User: How does this starting design, a 74-residue minibinder, sit on its target, an MmcQ/YjbR family DNA-binding protein from Alphaproteobacteria?

Target: MTRSEFDAWCAVLPAATHVIQWGGASVWKVGGKIFAICSSWDAGAGERISFKCSDLSYALLVQQDGFAPAPYLARAKWVQMQTSDALGDDDLRSYLAAAHNLVAATLPKRLRAQLRLDAGA

Starting design: MSFREELIELLKRIISESDDGSVKVAAAVMIPRVRMGNILVLESFLDYVDRRGSSGNVELYERVAKVVEEYKAQ

Modelled complex:
């Protein structure tokens, strides 16, 4: 999944907002909280997708080729894709939607209602 | 200790001590930029943290701001 495809998918998630910050990082938020980011993490390296995981997804993904804990974010259970083909695009879309749901669930009840985050059953 | 080394250590402490996942991500993204010599990107980080109203780690944010201002005064 490319940065363009990542942005296109995150854009359709409920109440997702986007900003380009911090030297070109693509930052995706729900209710003001970051759930996924696509950014360069090394000089001369390509951009890498990082996202929030559940404890289970984190444990599973960090064992797979092409995944690592997101730098400095292992305790927060963030993973980083090391290569663009580490995961099939449909599976990646599912993990990004899960990241969005995990982060949205931490929002105050009133804010979730205002953003209509509880309506998509 | 260089400005970069000091700033990276402060950012790692912010990541470790913060209870705000978005502040952790923002700080983690700053580290490679500081390593490459982009110190001034931390002004954007500090503005981000300030607008979020994060009351935790105020002392760490103030130390980051001080080091950035010392860097700019050179």
């Amino acid at each position: 999944m490319t940065r363009s495809e990542f942005d296109a998918w995150c854009a359709v998630l409920p109440a997702a907002t986007h900003v380009i910050q911090w030297g070109g990082a693509s930052v995706w938020k729900v209710g003001g909280k970051i759930f996924a980011i696509c950014s360069s993490w090394d000089a001369g390296a390509g951009e890498r997708i990082s996202f929030k995981c559940s404890d289970l997804s984190y444990a599973l993904l960090v064992q797979q080729d092409g995944f690592a804990p997101a730098p400095y974010l292992a305790r927060a259970k963030w993973v980083q894709m090391q290569t663009s083909d580490a995961l099939g695009d449909d599976d990646l879309r599912s993990y990004l939607a899960a990241a969005h749901n995990l982060v949205a669930a931490t929002l105050p009840k009133r804010l979730r209602a205002q953003l209509r985050l509880d309506a998509g059953a | 200790m260089s400005f970069r080394e000091e700033l990276i250590e402060l950012l790692k402490r912010i990541i470790s001590e913060s209870d705000d996942g978005s502040v952790k991500v923002a700080a983690a993204v700053m580290i490679p930029r500081v390593r490459m010599g982009n110190i001034l990107v931390l002004e954007s980080f500090l503005d981000y943290v300030d607008r979020r109203g994060s009351s935790g780690n105020v002392e760490l944010y103030e130390r980051v701001a001080k080091v950035v201002e010392e860097y700019k005064a050179q």

Advisor: The binder's second helix lies across the target's W22, I34, W41, Y72, L73 and W78, a largely aromatic surface. Helix 1 reaches target Y72, and helix 3 meets target W22 and G32. All structures and outcomes here come from computation, not experiment.

User: What does the first round, V29→F/I31→M in helix 2, do?

Advisor: It comes out behind in the prediction, so the start remains the working design. V29 rests against target W22 and W41, and I31 against target Y72. The variant has no reliable placement, and neither swap can be blamed alone.

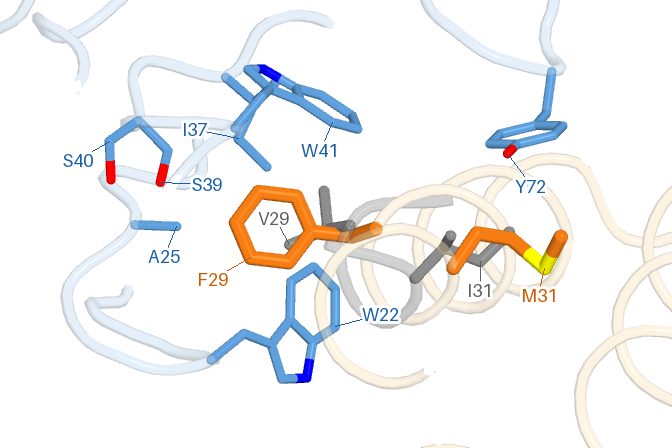
V29→F/I31→M near target W22, W41 and Y72, with old side chains gray, new ones orange and target residues blue. These views use one predicted model apiece and draw its polar contacts as dashes; only those that persist from model to model count as bonds in the text.

User: And Y48→N, in helix 3?

Advisor: That comes out ahead and is kept. Tyrosine leans on target W22, whereas the smaller, polar asparagine only grazes target K29. The contacts don't explain the gain.

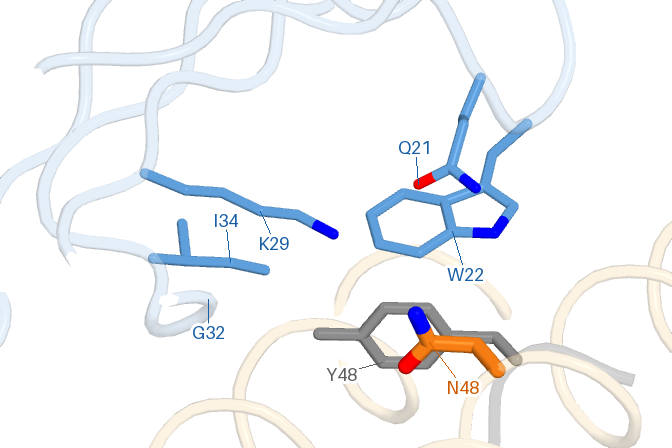
Y48→N beside target W22 and K29.

User: What about G21→D, in helix 2?

Advisor: The prediction puts it ahead, and it joins the working design. Glycine has no lasting contact, but aspartate forms a salt bridge with target K52 and a hydrogen bond to target W78, probably anchoring this end of the helix.

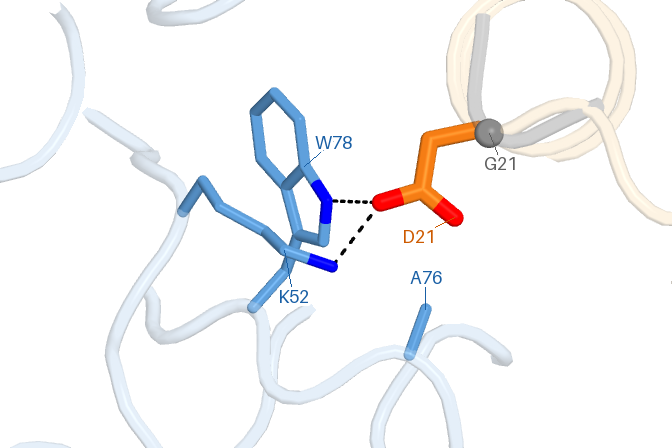
G21→D with target K52 and W78.

User: Suppose that position then takes D21→V?

Advisor: It falls far behind, so D21 stays. Valine touches target A76 and W78, but nonpolar contact apparently cannot replace the salt bridge and hydrogen bond.

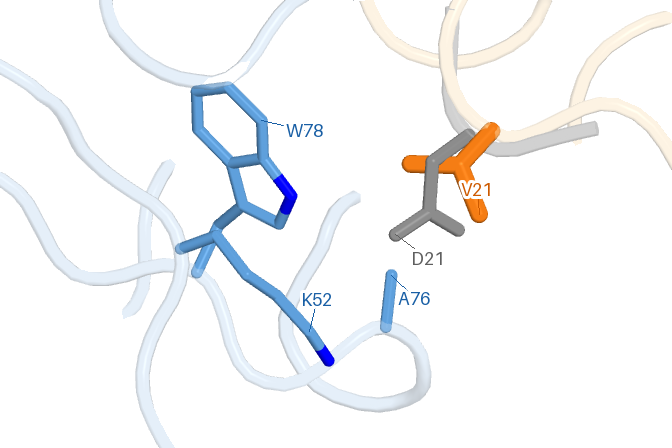
D21→V with target K52, A76 and W78.

User: How does S22→V/V29→L fare in helix 2?

Advisor: The pair comes out far behind and is dropped. Valine adds contact with target K33, and leucine with target I37, but serine's hydrogen bond to the backbone of target I34 disappears. That loss may matter, though neither swap is tested alone.

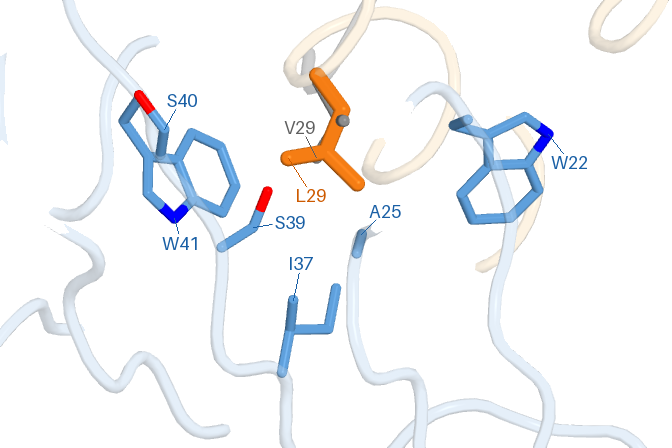
V29→L among target W22, I37 and W41.

User: What happens with M30→R, in the same helix?

Advisor: It lands far behind, and M30 remains. Methionine lies against target W22, while the arginine variant cannot be placed with confidence. A charge may be unwelcome there, but no new contacts can confirm that.

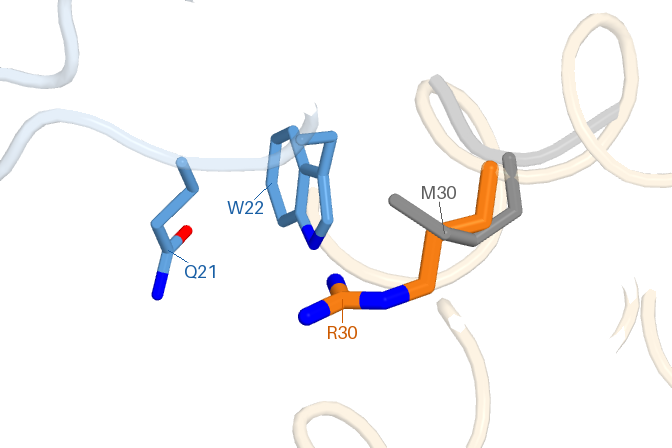
M30→R near target Q21 and W22.

User: And I31→W/M36→D, further along?

Advisor: Far behind in the prediction, so neither is kept. Tryptophan meets target Y72 as isoleucine does, but binder K12 and A28 lose that ring, and aspartate gives up methionine's contact with target A43. New salt bridges elsewhere seem not to repay the lost packing.

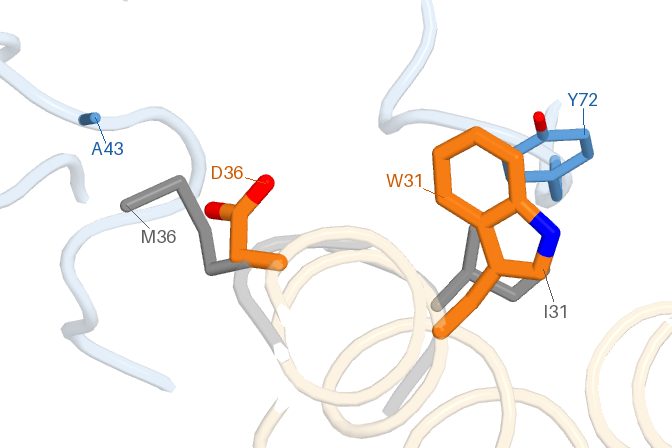
I31→W/M36→D with target Y72 and A43.

User: What comes of V25→L/V29→H, in the middle of helix 2?

Advisor: This round comes out ahead, and both swaps carry forward. Leucine keeps valine's contacts with target I34 and W78, loses I37, and reaches W22, W41 and L73. Histidine stays against target W22 and W41 and hydrogen-bonds to target S39, which binder R33 releases. Broader packing and the new bond could each contribute.

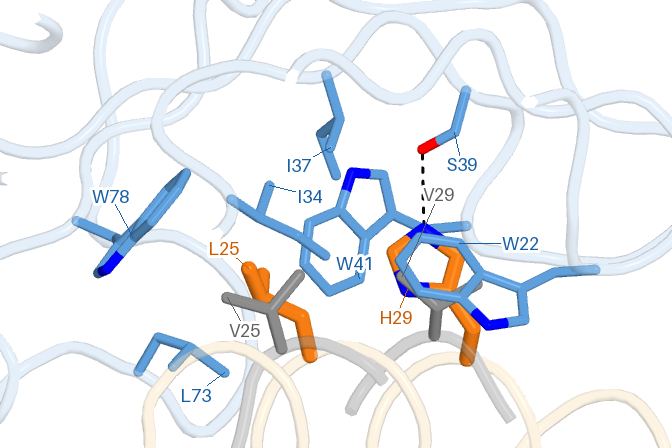
V25→L/V29→H among target W22, I34, S39, W41, L73 and W78.

User: What if H29→F follows?

Advisor: The design drops far behind, so H29 stays. Phenylalanine touches the same target residues, W22, S39 and W41, but cannot hydrogen-bond to S39. This suggests that histidine's polar ring does more than fill space.

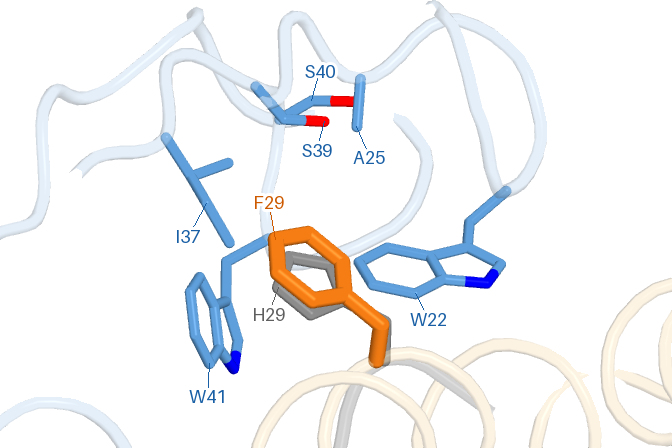
H29→F beside target W22, S39 and W41.

User: How about S22→D?

Advisor: It comes out ahead and enters the working design. Aspartate preserves serine's hydrogen bond to the backbone of target I34 and adds contact with target K33. Its negative charge may suit the nearby target lysines, although no salt bridge appears.

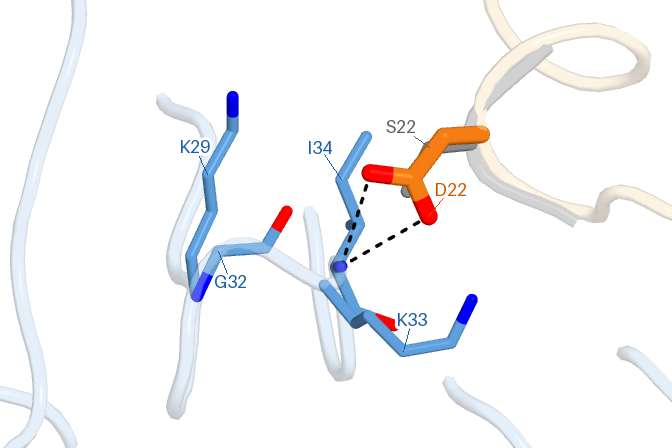
S22→D near target K29, K33 and I34.

User: And S16→D, in helix 1?

Advisor: The prediction has it about level, so S16 is retained. Either side chain merely brushes target R75, probably too peripheral a contact for charge to count.

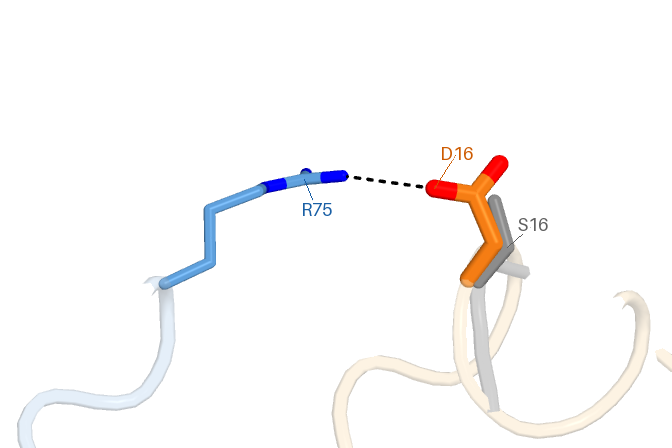
S16→D beside target R75.

User: What does D21→N/L25→A do?

Advisor: It comes out far behind and is discarded. Asparagine removes the charge that pairs with target K52, and alanine removes most of the side chain lying among the target's tryptophans. Either could hurt, but the model gives no trustworthy arrangement to inspect.

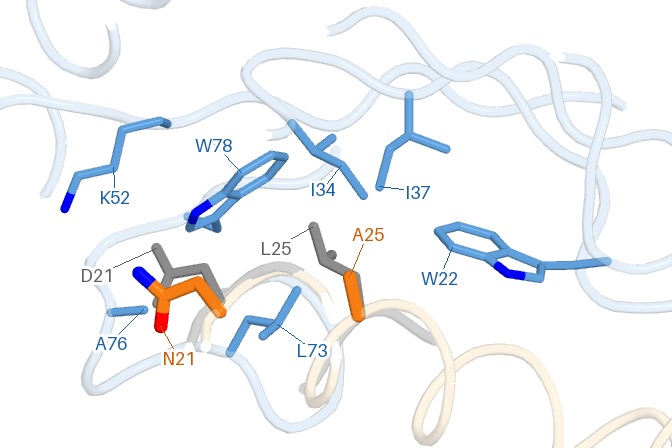
D21→N/L25→A with target W22, I34, K52 and W78.

User: And D21→I on its own?

Advisor: That puts the design far behind, and D21 is kept. Isoleucine touches target W78 but loses the hydrogen bond to it and the salt bridge to target K52. Binder D22 gains a salt bridge with target K29, apparently too little compensation.

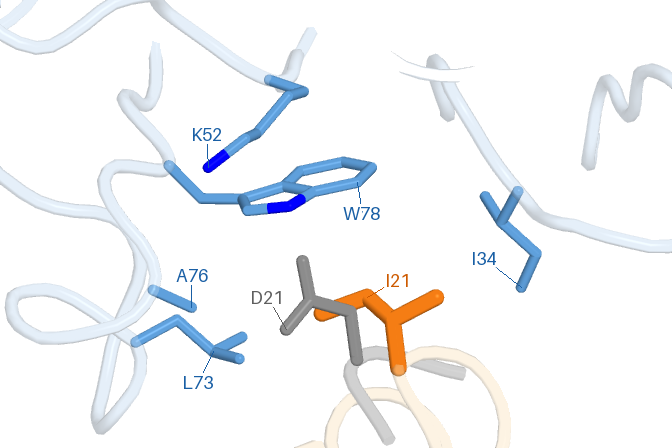
D21→I near target K52 and W78.

User: Where does D22→T/P32→D, both in helix 2, end up?

Advisor: Far behind, leaving the working design unchanged. Threonine still touches target I34 but loses the backbone bond and the contact with target K33. Like proline, D32 meets target W41; it also bonds to the backbone of target D42, bringing two negative charges close. The lost bond or the repulsion could be responsible.

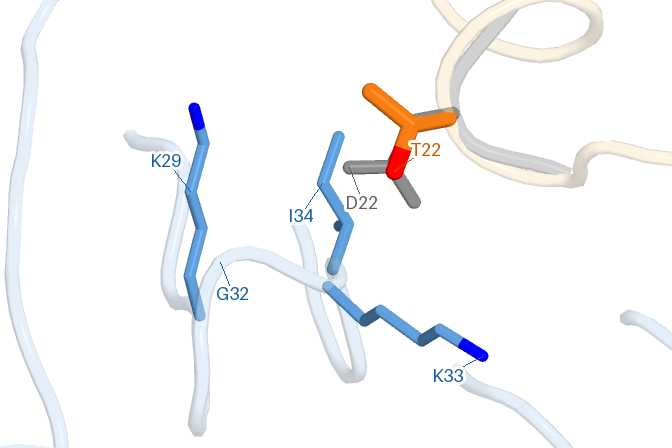
D22→T beside target K33 and I34.

User: What about A28→M, also in helix 2?

Advisor: It comes out far behind, so alanine stays. Methionine trades target Y72 for W41, P71 and L73, while binder L25 loses target W22 and binder H29 no longer nestles against target S39. The extra bulk seems to unsettle its neighbours.

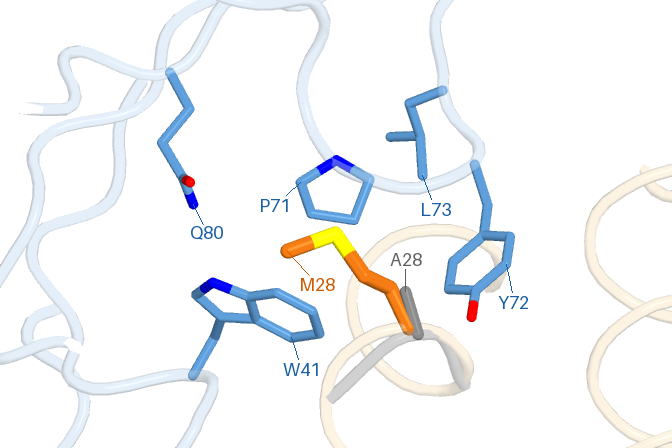
A28→M among target W41, P71, Y72 and L73.

User: And L25→F/P32→I?

Advisor: The prediction places it far behind, and neither swap is adopted. Phenylalanine adds target I37 to leucine's contacts, and isoleucine keeps proline's contact with target W41. However, binder R33 loses its packing against target W22 and its bond to the backbone of target S40. The larger side chains may shift the helix.

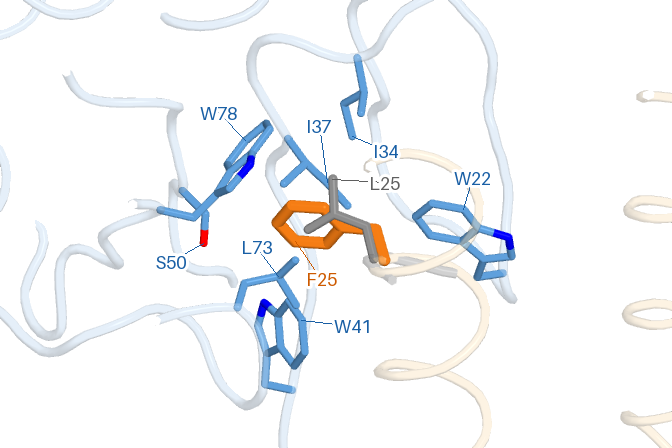
L25→F among target W22, I37, W41 and W78.

User: Which design is best overall, and what does this target want?

Advisor: The best carries G21→D/S22→D/V25→L/V29→H/Y48→N and comes out far ahead of the start, with a confidently predicted interface.

Final design: MSFREELIELLKRIISESDDDDVKLAAAHMIPRVRMGNILVLESFLDNVDRRGSSGNVELYERVAKVVEEYKAQ

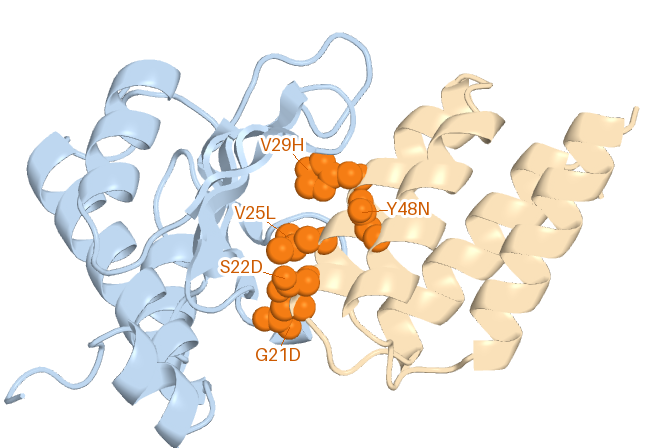
The whole final complex, target pale blue and binder pale orange, with side chains that differ from the start as orange spheres.

The predictions favor a helix 2 that covers the target's aromatic surface and is pinned by polar contacts. They prefer aspartate at binder position 21, pairing with target K52 and W78, and at 22, bonding to the backbone of target I34. In the middle they favor leucine at 25, among the target's tryptophans, together with histidine at 29, bonding to target S39.

Around these, the favored binder keeps a small A28, nonpolar M30, I31, P32 and M36, and R33 for bonds to the target backbone, though of these only 28 and 30 are changed singly. Asparagine is preferred to tyrosine at 48, for unclear reasons.

The predictions disfavor hydrophobic replacements at binder position 21, phenylalanine at 29, methionine's bulk at 28 and arginine at 30. Paired swaps also caution, less certainly, against valine or threonine at 22, a much smaller or larger residue at 25, and aspartate at 32 or 36.